# Contact chemistry of a nanobody on a helical face of an AraC-type DNA-binding protein

## The site and the starting interface

The chemical problem here is a greasy surface with charges set into it. On the target, an AraC-type DNA-binding protein from Paenibacillus, Phe59 and Ile62 offer hydrophobic surface on a helix, with Leu47 nearby. Lys58 and Arg63 bring positive charge to the same area, Asp48 brings negative charge, and Pro73 and His74 form a further edge. A binder has to cover the hydrophobic part without leaving the charges unanswered. Proteins of this family are bacterial transcription regulators that bind DNA through helix-turn-helix motifs.

The binder is a nanobody, a single antibody domain that reaches its target mainly through three loops, CDR1, CDR2 and CDR3. Residues are numbered sequentially along each chain shown.

Target sequence: MLMTLMRETGLLQEESASVPGGNVPESPAMLRAKKYLDHHYKDRITLDTLQDISGISKFHLIRMFTETYHLAPHAYQNLLRINYAKEQLLQGKTSADVAAESGFYDQSHFTRAFAGCVGTTPLRYAKAASS

Starting nanobody sequence: QVQLQESGGGLVEAGGSLRLSCLGSGLISSLYDVGWFRQAPGKEREFVASISRSGSSTNYADSVKGRFTISRDNAKNTVYLQMSSLKPEDTAVYYCAGINPYSELVWGQGTQVTVSS

Structure prediction before any mutation:
């Protein structure tokens, strides 16, 4: 749902760094927050942690992150989790294993998030890729 | 899902006072931080003040320090902005905003404050 909307608007991460739409330049604070998410996305990450890393308030962090990357920090984290999940499913891992390894609370939450972002279930995605 | 509704705006003479209220339609205590922003015509929406979930931590923009006070009454499901010593440059639409557990901003509809000289 949220990931599908972000994908439909064309405001996903991979478009912003090279060909930015709605371009707020990456500040050092935003880069620190993004880098932390890039390396720790499988863990629970709080706004207090991102505030400490970036050195700016929670409201400012969310506003600037969304302006810079076109996703709220939690939405960006879930995108990273789903992208990792896609890679693991292509390697033949089960949906249950992939959900856990991607940092999702349970398989139900994973399936909903994956379908919302990718447009199909983890099972169907894995099946299509193996043919 | 918390929805926010502002009230208390209006016309006031310079030097006057107003109290804005931000009422939540769900439990406002489910939001982490709650704050006030304002947008003057032709300008970007700017931060005014914020208050933590517990109410123990507040932040203010430099332009309003000493004149505005943010407070939170979770029992009444409301966040307040007490504005004193109002100036014409405080004229704006004031928005209440909260941070939900998904790190998304939840916005109210806004209330107009107009300060006449």
């Amino acid at each position: 749902m949220l990931m599908t909307l972000m994908r439909e608007t064309g405001l996903l991460q991979e478009e912003s760094a090279s060909v930015p739409g709605g371009n707020v330049p990456e500040s050092p604070a935003m880069l620190r927050a993004k880098k932390y998410l890039d390396h720790h996305y499988k863990d629970r990450i709080t706004l207090d942690t991102l505030q400490d890393i970036s050195g700016i308030s929670k409201f400012h962090l969310i506003r600037m992150f969304t302006e810079t990357y076109h996703l709220a920090p939690h939405a960006y984290q879930n995108l990273l989790r789903i992208n990792y999940a896609k890679e693991q499913l292509l390697q033949g891992k089960t949906s249950a294993d992939v959900a856990a390894e991607s940092g999702f609370y349970d398989q139900s939450h994973f399936t909903r998030a994956f379908a919302g972002c990718v447009g199909t279930t983890p099972l169907r995605y894995a099946k299509a890729a193996s043919s | 899902q918390v929805q926010l509704q502002e009230s208390g705006g209006g016309l006031v003479e310079a030097g006057g006072s107003l109290r804005l209220s931000c009422l939540g339609s769900g439990l406002i205590s489910s939001l982490y931080d709650v704050g006030w922003f304002r947008q003057a015509p032709g300008k970007e929406r700017e931060f005014v003040a914020s208050i933590s979930r517990s109410g123990s931590s507040t932040n203010y923009a430099d332009s309003v320090k000493g004149r505005f006070t943010i407070s939170r009454d979770n029992a009444k499901n409301t966040v307040y902005l007490q504005m004193s010593s109002l100036k014409p440059e405080d004229t704006a639409v004031y928005y209440c905003a909260g941070i939900n557990p998904y790190s998304e901003l939840v916005w109210g509809q806004g209330t107009q404050v107009t300060v006449s000289s």

All structures and all changes in binding described here are computed predictions; none has been measured.

In the starting model, the binder's Asp33 (CDR1) forms a salt bridge, an attraction between opposite charges, with target Lys58 and also rests against Phe59. Phe37 (framework) and Ser50 (CDR2) touch Phe59 too. From CDR3, Ile99 covers Lys58, Phe59 and Ile62, Leu105 covers Phe59 and Ile62, Ser103 meets Leu47, and Tyr102 lies against His74. Each step below is compared with the best design so far.

## CDR1 and its neighbors around Lys58 and Phe59

Step 1 tests D33W + S50F, a pair of substitutions in CDR1 and CDR2. Predicted affinity falls sharply, and the starting design stays the best so far. Asp33 supplies the salt bridge to Lys58, while Ser50 is a small polar neighbor on Phe59. The variant has no reliably modelled placement, so its new contacts cannot be read. A plausible reason is that two bulky aromatic rings crowd the area while the negative charge facing Lys58 disappears, but the two effects cannot be separated.

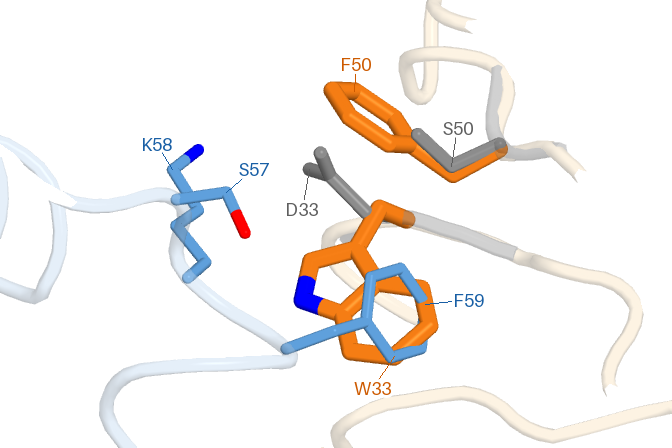
D33W + S50F laid onto the earlier design's pose, with the old side chains in gray, the new ones in orange, and target residues Ser57, Lys58 and Phe59 in blue. Each close-up shows one of several predicted models, with close polar atoms joined by dashes; the text counts only contacts that most of the models share.

Step 2 combines D33Y in CDR1 with Y102R in CDR3. The pair is predicted to be strongly damaging, so it is not carried forward. Before the change, Asp33 pairs with Lys58 and Tyr102 lies against His74. Again the model does not settle on a dependable arrangement. Tyrosine cannot replace aspartate's negative charge, which probably matters beside Lys58; how much the arginine at position 102 contributes remains unknown.

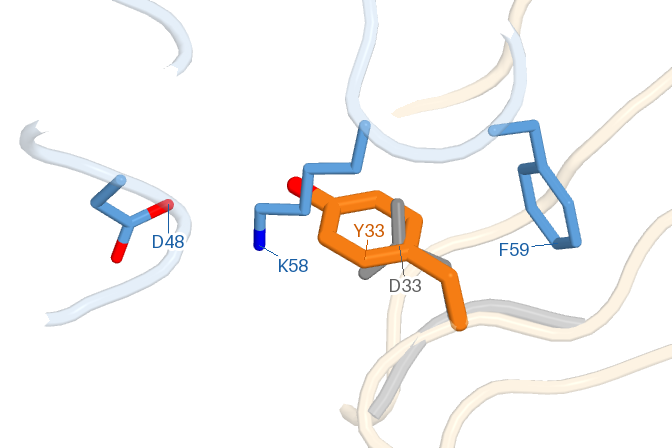
The D33Y substitution laid onto the earlier design's pose, with target residues Asp48, Lys58 and Phe59.

Step 3 makes Y32D + L105I, one substitution in CDR1 and one in CDR3. Predicted affinity rises by a large margin, and this variant becomes the best design so far. Tyr32 had only a marginal contact with Leu47. Asp32 instead forms a salt bridge with Lys58 and rests against it, though it also sits near the like-charged Asp48. At position 105, isoleucine keeps the contacts with Phe59 and Ile62 and adds Arg63, which Phe37 now touches as well. The added negative charge beside Lys58 likely helps, but the pair does not show how the gain divides between the two positions.

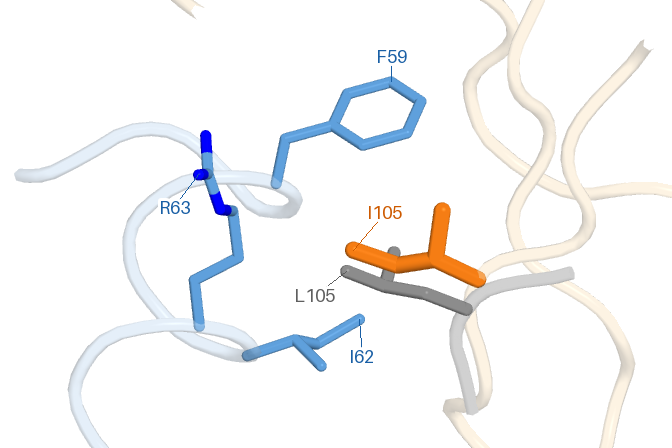
The L105I substitution, with target residues Phe59, Ile62 and Arg63.

Step 4 is G35S, a single substitution at the end of CDR1. It is predicted to be highly damaging, and the best design so far is unchanged. Position 35 itself changes little: glycine and serine both sit at the margin of Phe59. The differences lie around it. Phe37 loses Phe59 and Arg63, and Ser50 loses Phe59, while Ile99 gains Leu47. Even serine's small side chain may therefore take up room that its neighbors need.

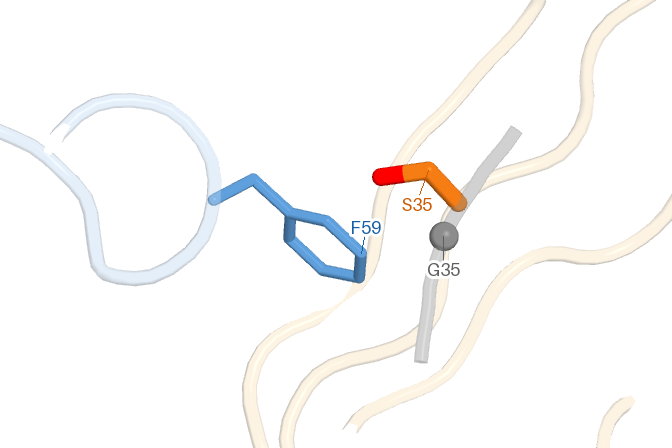
The G35S substitution, with target residue Phe59.

## CDR3 across Leu47, Ile62 and His74

Step 5 introduces G98Y + S103E, both in CDR3. The pair is predicted to be advantageous, a plain gain, and it becomes the best design so far. Ser103 had touched Leu47, Ile62 and His74 and hydrogen-bonded to His74. Glu103 keeps those three neighbors, adds Pro73, and hydrogen-bonds through its side chain to the backbone of His74. Tyr98, like Gly98, makes only slight contact with Phe59. Some contacts from Asp33, Phe37 and Ala97 are lost, yet the prediction still improves. Glutamate's longer polar side chain may suit this edge better than serine's, although the contribution of Tyr98 is not isolated.

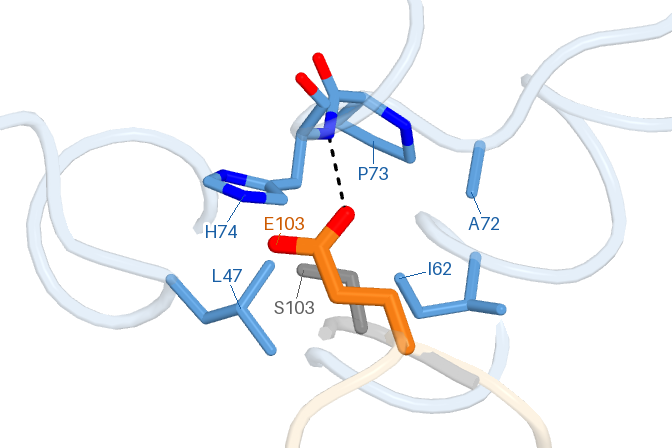
The S103E substitution, with target residues Leu47, Ile62, Ala72, Pro73 and His74.

Step 6 pairs S50A in CDR2 with E103R in CDR3. Predicted affinity drops steeply, and neither substitution is kept. Ala50 still covers Phe59, as Ser50 did. Arg103 retains Leu47 and His74 but gives up Ile62 and Pro73, and its side chain hydrogen-bonds to the backbone of Ile45 rather than that of His74. Arginine's larger, positively charged side chain appears to fit this edge less well, though the alanine may also play a part.

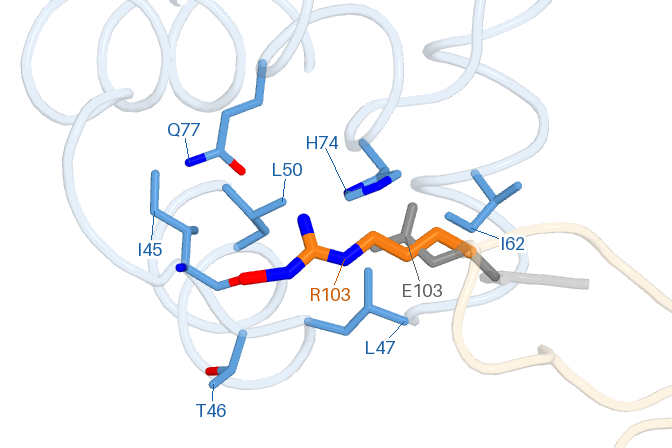
The E103R substitution, with target residues Ile45, Thr46, Leu47, Leu50, Ile62, His74 and Gln77.

Step 7 applies Y98G + I105L, again within CDR3. A large predicted loss follows, leaving the best design so far in place. Gly98 touches Phe59 about as lightly as Tyr98 did. Leu105 keeps Phe59 and gains Ile62 but loses Arg63. Nearby, Glu103 loses Ile62, Pro73 and its hydrogen bond to the backbone of His74. The disturbance reaches beyond the edited positions, and the contacts do not reveal which substitution causes it.

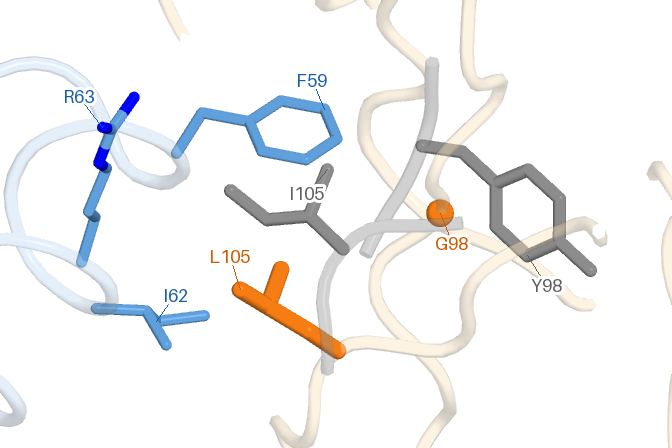
Y98G + I105L, with target residues Phe59, Ile62 and Arg63.

Step 8 brings together E103K and I105Y. Predicted affinity decreases greatly, and the design is set aside. Glu103 had been covering Leu47, Ile62, Pro73 and His74, and Ile105 had been resting on Phe59 and Arg63. No trustworthy position emerges for the variant, so replacement contacts cannot be described. Reversing the charge at 103 and enlarging the side chain at 105 are both possible causes.

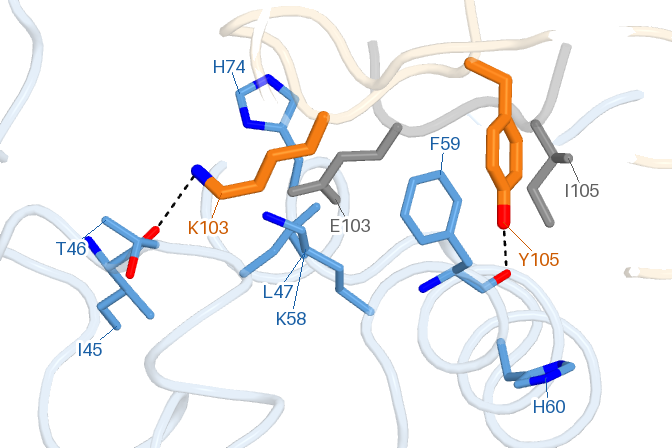
E103K + I105Y, with target residues Ile45, Thr46, Leu47, Lys58, Phe59, His60 and His74.

Step 9 tests I105L alone. The substitution is predicted to be damaging, though less severely than the pair in step 7, and isoleucine stays. Leu105 holds on to Phe59 but loses Arg63. Elsewhere, Asp32 loses its salt bridge with Lys58, and Glu103 loses Ile62. Leucine and isoleucine are equally greasy and similar in size, so the difference probably lies in side-chain shape. Since adding Y98G makes the predicted loss larger, Tyr98 may be useful in this setting despite its slight contact.

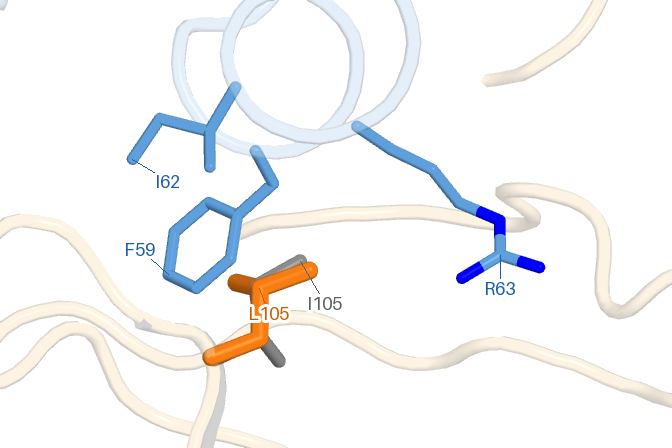
The I105L substitution, with target residues Phe59, Ile62 and Arg63.

## The end of CDR1 and the two sides of CDR3

Step 10 places a large aromatic at the end of CDR1 with G35F. Predicted affinity falls far below that of the best design so far, which is retained. Phe35 gains no lasting contact with the target. Around it, Asp33 no longer rests on Lys58, Ile99 leaves Phe59, and Ile105 leaves Arg63, while Trp107 picks up Phe59. The added bulk seems to disturb neighboring contacts without making a useful one itself.

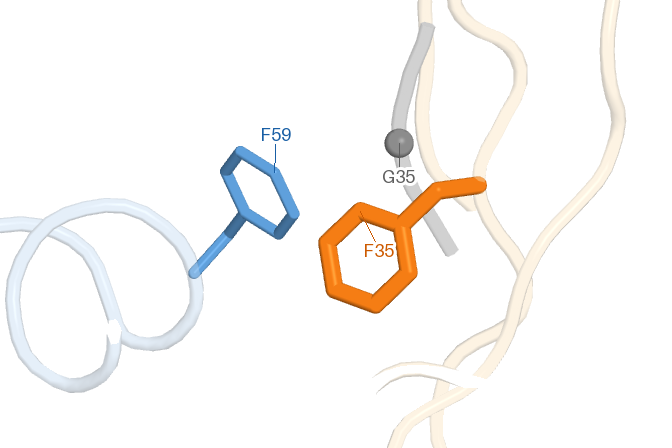
The G35F substitution, with target residue Phe59.

Step 11 joins E103K to I105F. This combination is predicted to be severely damaging and is not adopted. As in step 8, lysine replaces Glu103 while an aromatic replaces Ile105, and the model gives no dependable pose. Removing the hydroxyl that distinguishes tyrosine from phenylalanine does not rescue the pairing. Charge at 103 and bulk at 105 both remain plausible problems, still unseparated.

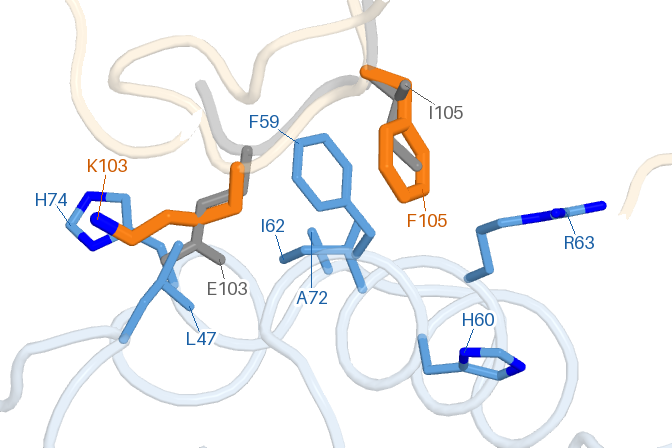
E103K + I105F laid onto the earlier design's pose, with target residues Leu47, Phe59, His60, Ile62, Arg63, Ala72 and His74.

Step 12 changes position 103 alone, with E103H. Predicted affinity increases plainly, and His103 enters the best design so far. It preserves Glu103's contacts with Leu47, Ile62, Pro73 and His74, along with the side-chain hydrogen bond to the backbone of His74. Asp33 also touches Phe59, Phe37 touches Arg63, and Tyr102 touches His74. Histidine's flat ring, both aromatic and polar, may suit this mixed surface better than a carboxylate.

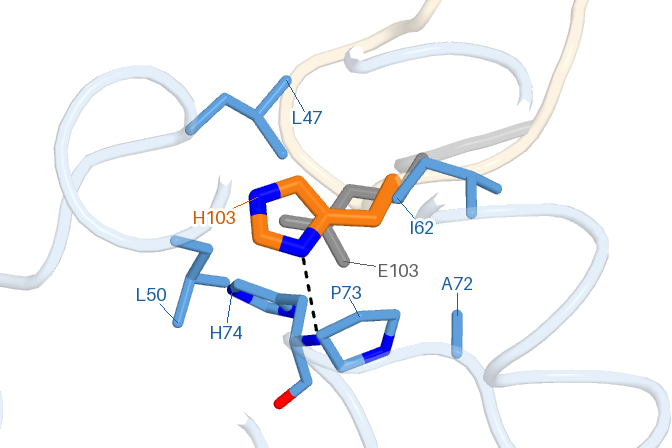
The E103H substitution, with target residues Leu47, Leu50, Ile62, Ala72, Pro73 and His74.

## CDR1 charge and the His74 edge

Step 13 combines D33I + G35A in CDR1. The predicted loss is large, and the best design so far does not change. Ile33 still covers Phe59 but loses both the salt bridge and the contact with Lys58. Ala35 gains Phe59, while Asp32 loses its contact with Lys58 and Ser50 loses Phe59. Losing a charge partner for Lys58 is a likely contributor, but the alanine's share is unresolved.

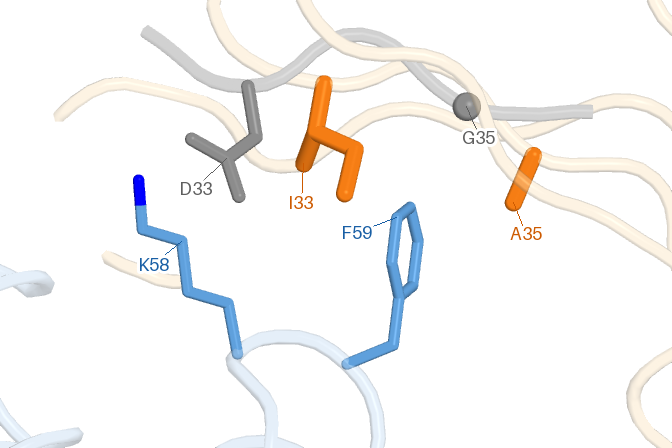
D33I + G35A, with target residues Lys58 and Phe59.

Step 14 substitutes two CDR3 tyrosines, Y98L + Y102T. Predicted affinity declines plainly, and both tyrosines are retained. Leu98 touches Phe59 only lightly, as Tyr98 did, and Thr102 still meets His74. The listed contacts therefore do not explain the loss. Threonine's smaller, non-aromatic side chain may cover His74 less fully, but either substitution could be responsible.

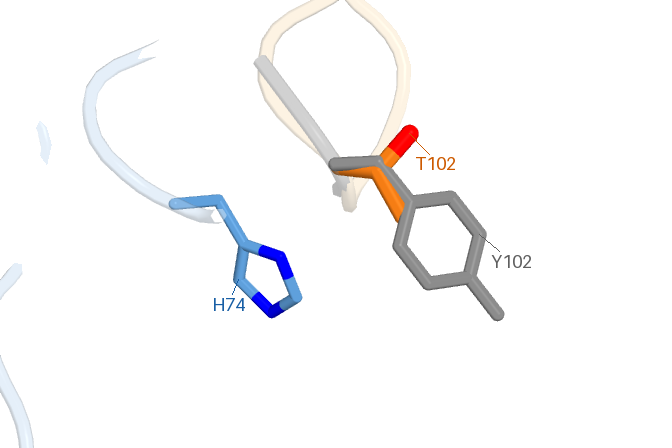
The Y102T substitution, with target residue His74.

Step 15 isolates position 33 with D33L. It is predicted to be highly damaging, so Asp33 remains. Leu33 still touches both Lys58 and Phe59, but the salt bridge is gone, and Asp32 no longer rests on Lys58. Because contact with both residues survives, the lost negative charge is the likeliest reason.

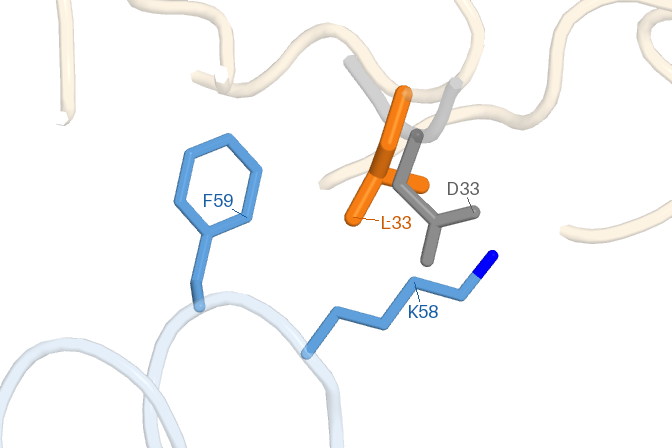
The D33L substitution, with target residues Lys58 and Phe59.

## The final interface

The overall best design is the one reached at step 12. It carries Y32D, G98Y, L105I and S103H relative to the start, and its predicted affinity is far higher.

Final nanobody sequence: QVQLQESGGGLVEAGGSLRLSCLGSGLISSLDDVGWFRQAPGKEREFVASISRSGSSTNYADSVKGRFTISRDNAKNTVYLQMSSLKPEDTAVYYCAYINPYHEIVWGQGTQVTVSS

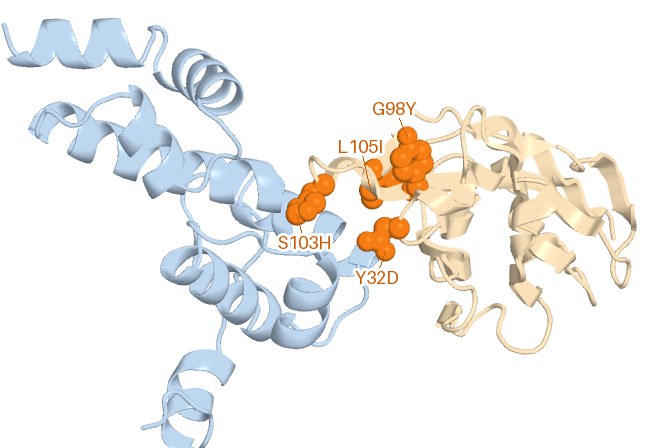
The whole final complex, with the target in pale blue, the binder in pale orange, and the side chains that differ from the start as orange spheres.

## What this target wants from a binder

The predictions favor negative charge facing Lys58. Asp33 is the best-supported part of this lesson: every replacement tried there is strongly unfavorable, and leucine fails alone even while keeping its hydrophobic contacts. Asp32 adds a second salt bridge in the final model, although its benefit was tested only together with L105I and it sits close to Asp48.

Around Phe59, Ile62 and Arg63, the predictions favor a compact hydrophobic side chain at position 105. Isoleucine is preferred to leucine in the direct test; tyrosine and phenylalanine appear only beside E103K, so their own effects are uncertain. Ile99 and Phe37 complete much of this hydrophobic cover. Position 35 favors glycine: serine and phenylalanine are each strongly unfavorable alone, and alanine does poorly alongside D33I.

At the Leu47, Pro73 and His74 edge, position 103 favors a side chain that combines surface contact with a hydrogen bond to the backbone of His74. Histidine is predicted to be better than glutamate, while arginine and lysine are best avoided, with the caution that neither was tested alone. Keeping Tyr98 and Tyr102 is also the safer choice, though their separate contributions remain unclear.